# Fitting a helical minibinder to a STAS/SEC14 domain

How do you cover exposed hydrophobic side chains while accommodating the polar groups right beside them? That is the problem posed by our target, a STAS/SEC14 domain-containing protein from Flavobacteriales. The site has a helical stretch, where isoleucine and phenylalanine sit among charged and polar neighbours, and loops rich in hydroxyls and carboxylates. Burying the greasy parts is generally favourable, but a polar group that loses its water needs a new partner.

The target sequence: MPKSETSILKISKHQETTDLGLLYFFDNYVIAEFNEGVKVNFISFEPCHRLIKKAFGEQDFGFISNRVNSYSIDITEAYLFNKAFPNAKTYATVTYNLSSKKVTEIENHFFKFNKQDFNSLAEAITWVRQTLEK

Our starting binder, 70 residues with three helices: MRRLFDELKEALRELFRREGGSEEDERRGEEYGEDLYEIYRASRRNPKAQRAIEDTARSLLELVREMLAQ

In silico complex, binder last:
């Protein structure tokens, strides 16, 4: 991730640490930066689920997966996230190398929750904010 | 480890053929498996990243086998 974009995370209103990694909360979107090598499934995501519900309640929000690290998502469970967050209006994925981009492309074949892929965090934020205003 | 990725490649080939019905579709499925194996090997200096690719491959194989059984 370019150094010019790390300052974006520093201006978040609220940050939370979980076993999966960091969540950066903004007014109507959250940026997730999960740790190298973690496995994301419905059970491991539960603390993140609770924190996101606390932050946004029933209000529409956007989720940004900032994939600076390599981690796995249990593909057999990933689409259950739509059930958990009916008010998640956008899902953005940001990747920074070819390997992560290829993994994301494979995931997108089997998951329909990845709505837009980016190679810049700033572009993902712009898209999420614009989409939530519609 | 090679065995996991070989199994994934063959499962993806079969699934894509069933979904699309052509040898071109089979080749696309095989390419996904080959790409993941290449990424796995390219990650050999980062054990946590390599484990994440392995975990991705295992969950994908489980999903594909589940789909083929339907």
């Amino acid at each position: 991730m370019p150094k010019s974009e790390t300052s974006i995370l520093k201006i978040s209103k609220h940050q939370e640490t979980t076993d999966l990694g960091l969540l950066y909360f903004f007014d109507n979107y959250v940026i997730a930066e999960f740790n190298e090598g973690v496995k994301v499934n419905f059970i491991s995501f539960e603390p993140c689920h609770r924190l996101i519900k606390k932050a946004f309640g029933e209000q529409d929000f956007g989720f940004i997966s900032n994939r600076v690290n390599s981690y796995s998502i249990d593909i057999t469970e990933a689409y259950l996230f739509n059930k958990a967050f009916p008010n998640a209006k956008t899902y953005a994925t940001v990747t920074y190398n070819l390997s992560s981009k290829k993994v994301t492309e494979i995931e997108n074949h089997f998951f329909k929750f990845n709505k837009q892929d980016f190679n810049s965090l700033a572009e993902a934020i712009t898209w999420v904010r614009q989409t939530l205003e519609k | 480890m090679r065995r996991l990725f070989d199994e994934l490649k063959e499962a993806l080939r079969e699934l894509f053929r069933r979904e699309g019905g052509s040898e071109e579709d089979e080749r696309r499925g095989e390419e996904y498996g080959e790409d993941l194996y290449e990424i796995y090997r390219a990650s050999r200096r980062n054990p946590k990243a390599q484990r994440a690719i392995e975990d991705t491959a295992r969950s994908l194989l489980e999903l594909v086998r589940e789909m083929l059984a339907q």

All the structures and binding outcomes here are computational estimates, and none has been measured. At each step, a script makes a replacement in the best design so far, which we call the baseline.

## D55S

We begin on binder helix 3, where Asp55 only grazes the target's Lys39 and Ser72. Replacing it with serine is predicted to weaken binding sharply, and the model cannot place the variant with confidence. Perhaps the carboxylate offers a longer-range attraction to Lys39, though such faint contacts hardly explain so large a loss. We keep Asp55.

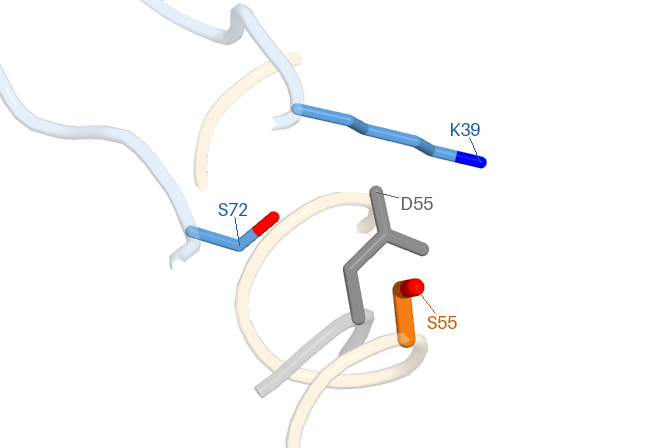
D55S, with the old side chain in gray, the new one in orange, and target residues Lys39 and Ser72 in blue. The close-ups each come from a single predicted structure, whose polar contacts are dashed; the text counts only contacts that most of the models share.

## Y32W

On helix 2, the binder's Tyr32 rests against the target's Ile106 and His109. Tryptophan here is expected to enhance affinity. It meets the same partners, so a plausible reason is that the broader ring covers them more fully. Although binder Leu12 eases away from target Phe110, the design with Trp32 becomes the baseline.

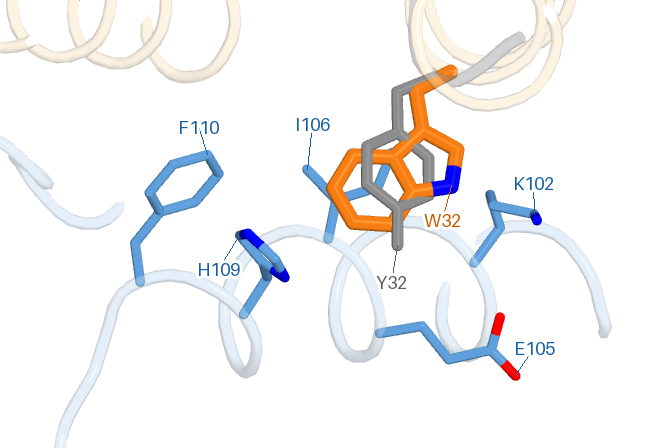
Y32W beside target residues Lys102, Glu105, Ile106, His109 and Phe110.

## T56R

Now take Thr56, on binder helix 3, which lightly brushes the target's Tyr71, Ser72, Ile75, Val103 and Glu107. With arginine in its place, the design is far less likely to bind, by the model. No reliable arrangement of the complex emerges. You might have expected a salt bridge to Glu107, but there may be too little room for so long a side chain. Threonine stays.

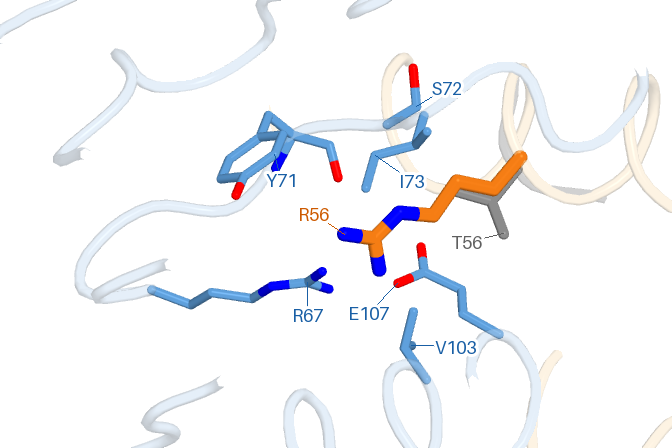
T56R laid onto the baseline's pose, among target residues Arg67, Tyr71, Ser72, Ile73, Val103 and Glu107.

## L60Q

One turn along, binder Leu60 lies against the target's Ile75 and Phe110, and the replacement is glutamine. This is predicted to diminish binding greatly, leaving the binder's position uncertain. The likely cost is putting an amide between hydrophobic side chains that cannot satisfy its hydrogen bonds. The baseline stands.

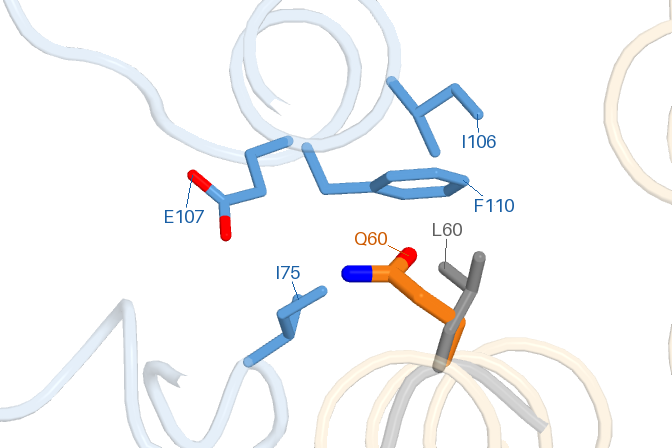
L60Q superimposed on the baseline's pose, with target residues Ile75, Ile106, Glu107 and Phe110.

## T56Q

We return to binder Thr56, with its glancing contacts to the target's loop and helix, and try glutamine. Expected affinity falls steeply, again without a dependable model of the complex. Since a neutral side chain fares as badly as arginine, length looks a better explanation than charge. We retain the compact threonine.

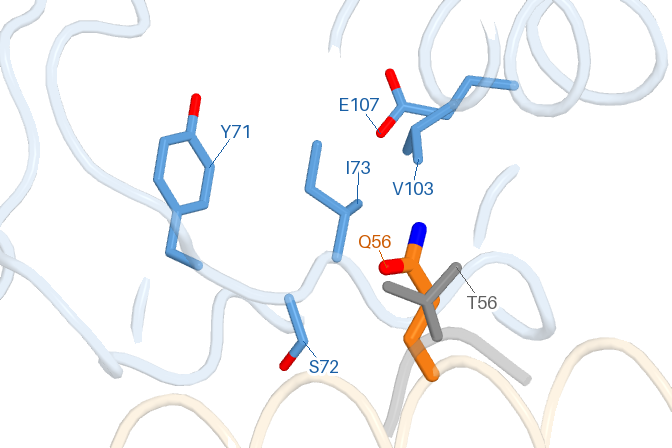
T56Q amid target residues Tyr71, Ser72, Ile73, Val103 and Glu107.

## L63T

Further along binder helix 3, Leu63 contacts the target's Ile75, Thr76 and Phe110. Threonine at this position is predicted to weaken binding severely. The model finds no convincing way to seat the binder, possibly because a shorter, more polar side chain leaves the hydrophobic patch poorly covered. Leu63 remains.

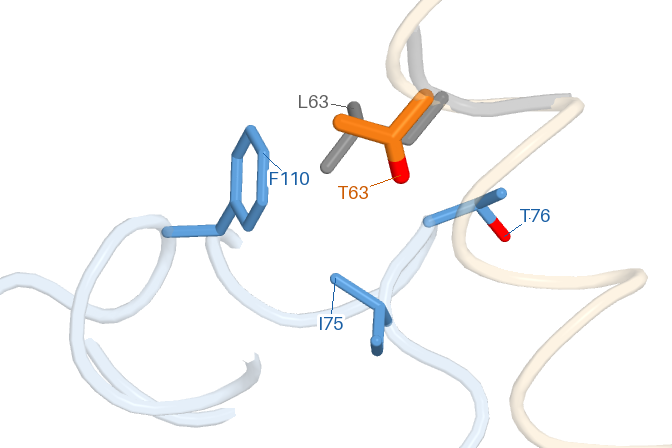
L63T overlaid on the baseline's pose, near target residues Ile75, Thr76 and Phe110.

## L60W

What happens if binder Leu60, against target Ile75 and Phe110, becomes tryptophan? The model rates this design much less likely to bind and gives it no trustworthy placement. The indole is probably too bulky. Taken with glutamine, this suggests that the position needs both nonpolar character and moderate size, so leucine carries forward.

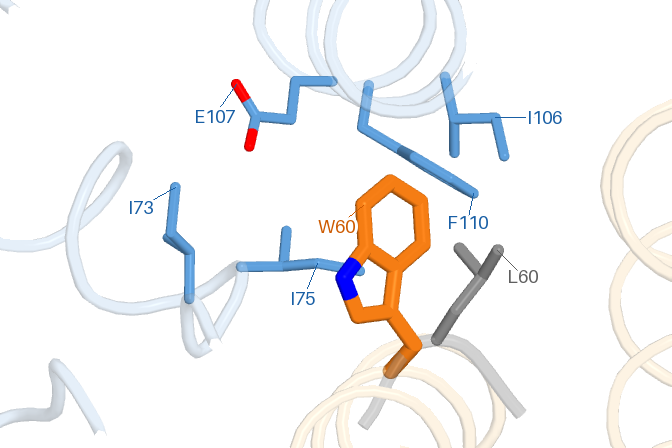
L60W with target residues Ile73, Ile75, Ile106, Glu107 and Phe110.

## L12Y

Over on helix 1, the binder's Leu12 now only just reaches target Phe110. A tyrosine replacement is expected to reduce affinity substantially. Yet Tyr12 does settle against Phe110, and binder Leu60 picks up target Ile106. These added contacts do not explain the loss, although the larger ring might disturb the binder's own packing. We stay with leucine.

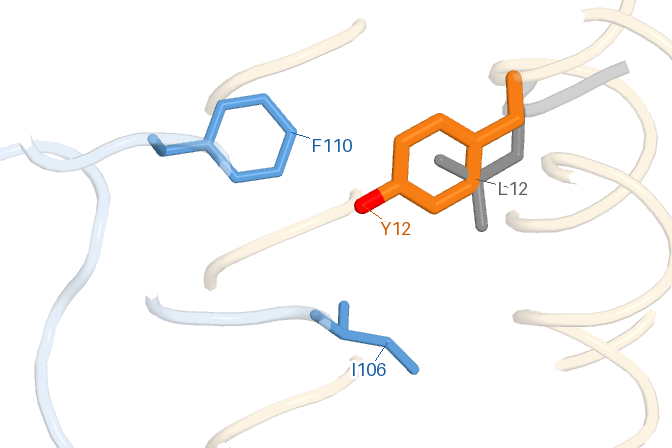
L12Y next to target residues Ile106 and Phe110.

## R28S

Arg28, on binder helix 2, has no persistent contact with the target. Changing it to serine leaves predicted binding about the same. Ser28 finds no steady partner either. Elsewhere, binder Trp32 gains target Phe110, while binder Phe16, Ile39 and Ala52 lose target His109, Lys102 and Ser70, respectively. The arginine seems dispensable, but with no clear gain the baseline is unchanged.

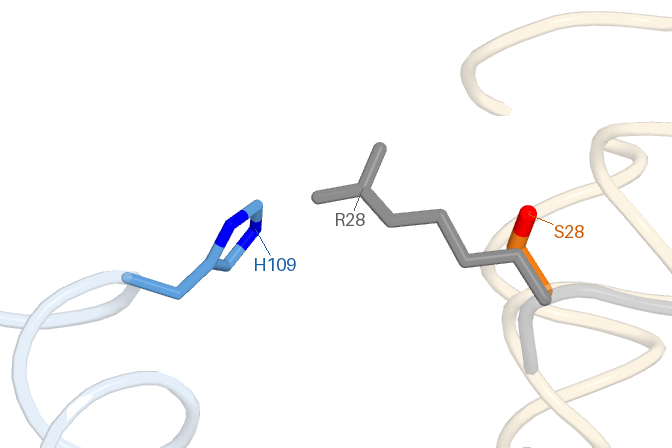
R28S shown with target residue His109.

## R28W

The same binder arginine, still without a steady target partner, now becomes tryptophan. This is predicted to diminish binding drastically, and the bound arrangement is unresolved. Since serine is tolerated, the lost charge is an unlikely cause. A bulky ring at the edge of the interface may instead get in the way. Arg28 stays.

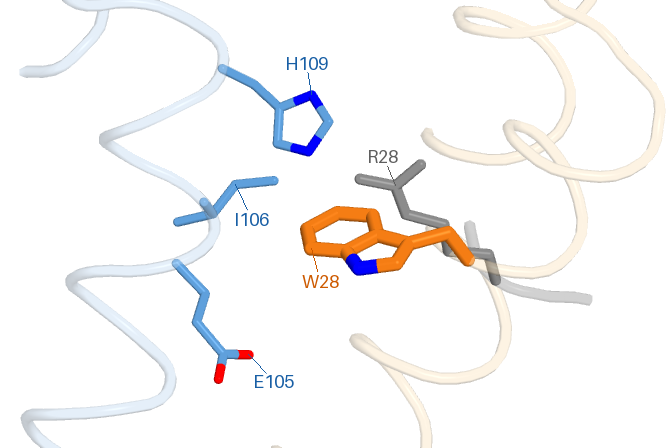
R28W shown with target residues Glu105, Ile106 and His109.

## A49N

Near the start of binder helix 3, Ala49 skims the target's Glu36 and Ser70. With asparagine there, expected affinity hardly moves. Asn49 does rest on Ser70 and hydrogen-bond to it, binder Asp55 forms a salt bridge with target Lys39, and binder Ile39 reaches target Val103. However, binder Ala52 loses Ser70, and the new polar contacts may only repay the cost of shedding water. We keep alanine.

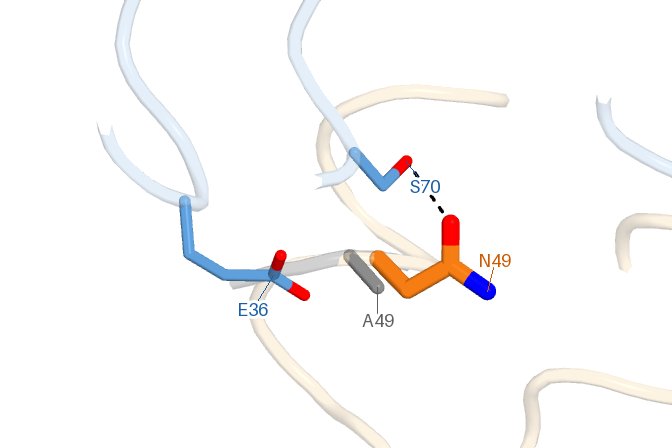
A49N beside target residues Glu36 and Ser70.

## I39L

Binder Ile39, on helix 2, leans on the target's Ser99 and Lys102. Its isomer, leucine, is predicted to weaken binding. Leu39 keeps both partners and adds target Leu98, while binder Leu60 gains target Ile106, so the contacts offer no obvious cause. Isoleucine's branching may simply fit better, and it remains in the baseline.

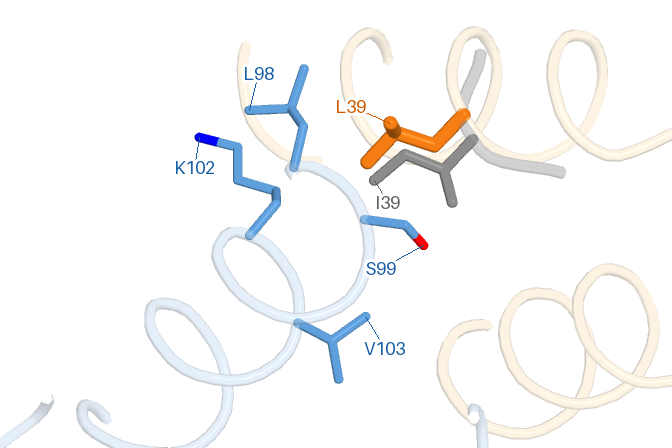
I39L alongside target residues Leu98, Ser99, Lys102 and Val103.

## A52Q

On binder helix 3, Ala52 sits against the target's Ser70 and Tyr71. Make it glutamine, and the design is far less likely to bind, by the model.

Gln52 keeps those partners, reaches target Val103 and hydrogen-bonds to the Tyr71 backbone. Binder Asp55 gains a hydrogen bond and packing with target Ser72, and binder Trp32 meets target Phe110. But binder Asn46 loses its hydrogen bond to target Glu36, and binder Phe16 and Ser59 lose their packing against target His109 and Asp74. Such scattered changes suggest that the longer side chain shifts the whole binder. Alanine stays.

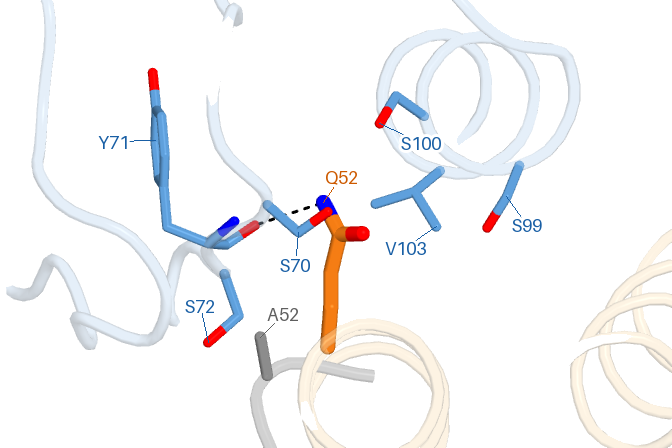
A52Q among target residues Ser70, Tyr71, Ser72, Ser99, Ser100 and Val103.

## D55F

Back at binder Asp55, on the fringe of target Lys39 and Ser72, the replacement is phenylalanine. It is expected to reduce affinity. The ring spreads over target Lys39, Ser72, Ile73 and Asp74, and binder Ala52 trades Ser70 for Ser72. Meanwhile, binder Ile39 and Ser59 lose packing with target Lys102 and Asp74. Both replacements at position 55 remove a negative charge, which supports an electrostatic role without proving it. We retain aspartate.

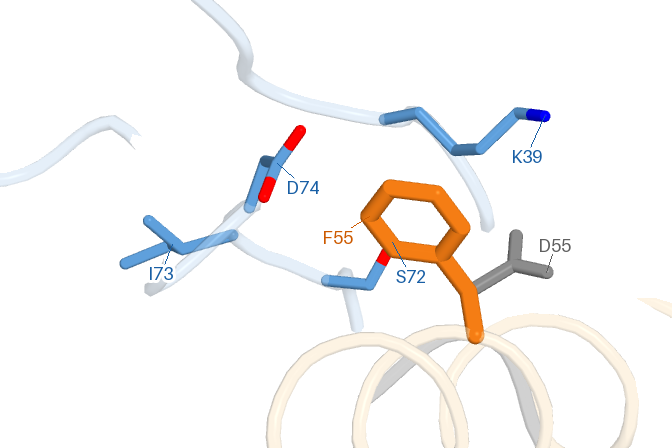
D55F with target residues Lys39, Ser72, Ile73 and Asp74.

## L15Y

Leu15, on binder helix 1, lies against the target's Phe110. Tyrosine in its place is predicted to strengthen binding. Tyr15 exchanges that contact for a hydrogen bond to target His109, while binder Trp32 extends onto Phe110. Binder Ile39 and Ala52 lose target Lys102 and Ser70. The benefit may come from the aromatic side chains fitting better as a group around His109 and Phe110. Tyr15 joins Trp32 in the baseline.

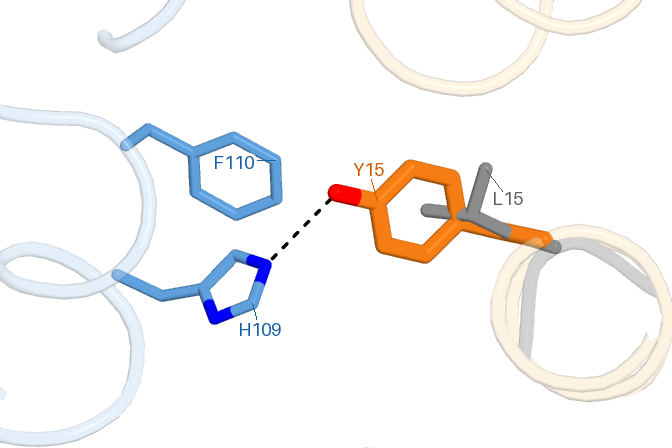
L15Y beside target residues His109 and Phe110.

## L63F

Next, binder Leu63, still touching target Ile75, Thr76 and Phe110, becomes phenylalanine. The model finds the design about as likely to bind as the baseline. Phe63 holds the same partners, binder Ala52 regains target Ser70, and binder Tyr15 loses its hydrogen bond to target His109. Recalling threonine, we can infer that a sizeable hydrophobic side chain matters here more than its exact shape. Leucine is kept.

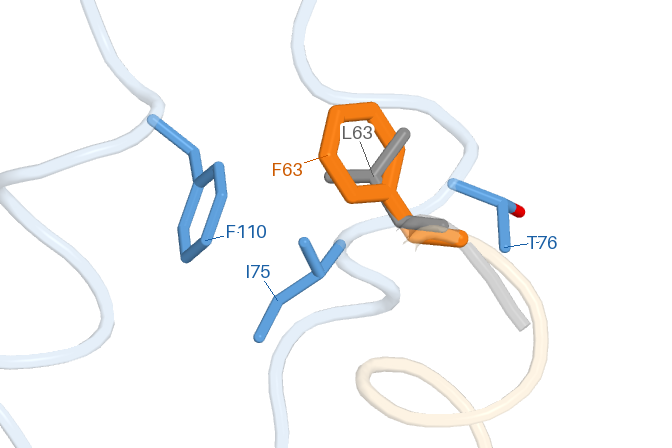
L63F against target residues Ile75, Thr76 and Phe110.

## F16L

On binder helix 1, Phe16 rests on the target's His109. Replacing it with leucine makes little difference to predicted binding. Leu16 scarcely reaches the histidine, which now hydrogen-bonds to binder Glu19 instead of Tyr15, and binder Trp32 loses target Phe110. The new bond may offset the losses, suggesting that His109 can accept different partners. The baseline keeps Phe16.

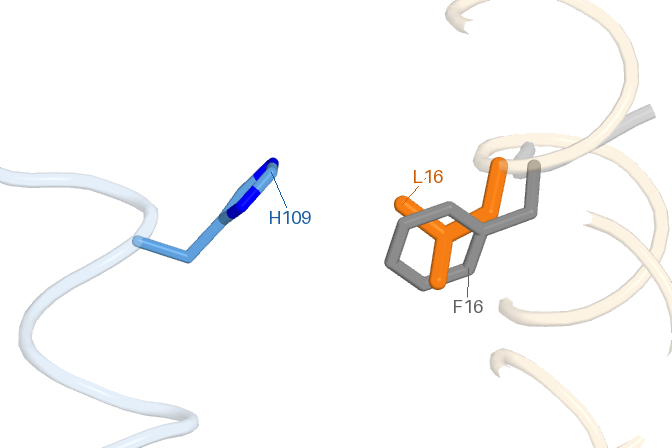
F16L near target residue His109.

## Y32W/L15Y

The best design overall carries Y32W/L15Y. By the model, it is far more likely to bind than the starting design, and its interface is predicted with confidence.

Its sequence: MRRLFDELKEALREYFRREGGSEEDERRGEEWGEDLYEIYRASRRNPKAQRAIEDTARSLLELVREMLAQ

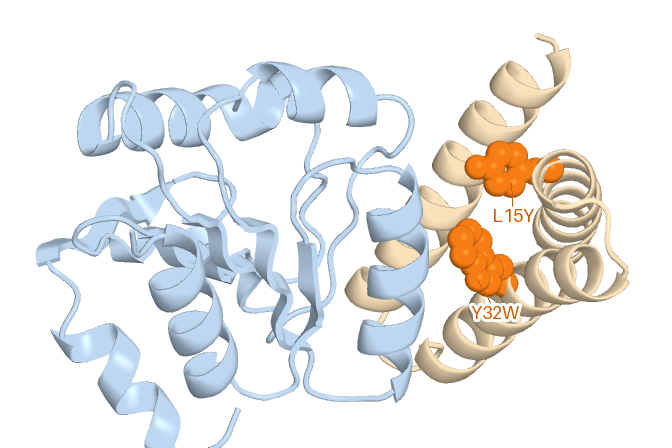
The whole final complex, with the target in pale blue, the binder in pale orange, and the Y32W/L15Y side chains as orange spheres.

So what does this target want from a binder? The predictions favor a hydrophobic centre, with binder positions 60 and 63 covering target Ile75 and Phe110. Leucine suits position 60, while 63 takes leucine or phenylalanine. Beside them, binder Trp32 spans target Ile106, His109 and Phe110, and binder Leu36 also covers Ile106. Tyrosine is preferred to leucine at binder position 15, although its hydrogen bond appears dispensable, and position 16 accepts phenylalanine or leucine.

Around that centre, the favored binder keeps Ile39 against target Ser99, small side chains at 52 and 56, and aspartate at 55. The modelled rim also includes a salt bridge from binder Asp35 to target Lys102, and hydrogen bonds from binder Asn46 and Ser59 to target Glu36 and the Ile75 backbone, though no step tests these directly.

On the binder, the predictions argue against polar replacements at 60 and 63, long side chains at 52 and 56, tryptophan at 28 or 60, tyrosine at 12, leucine at 39, and giving up Asp55. Several of those replacements add contacts and still lower the expected affinity, so judge a side chain by how the whole interface fits around it.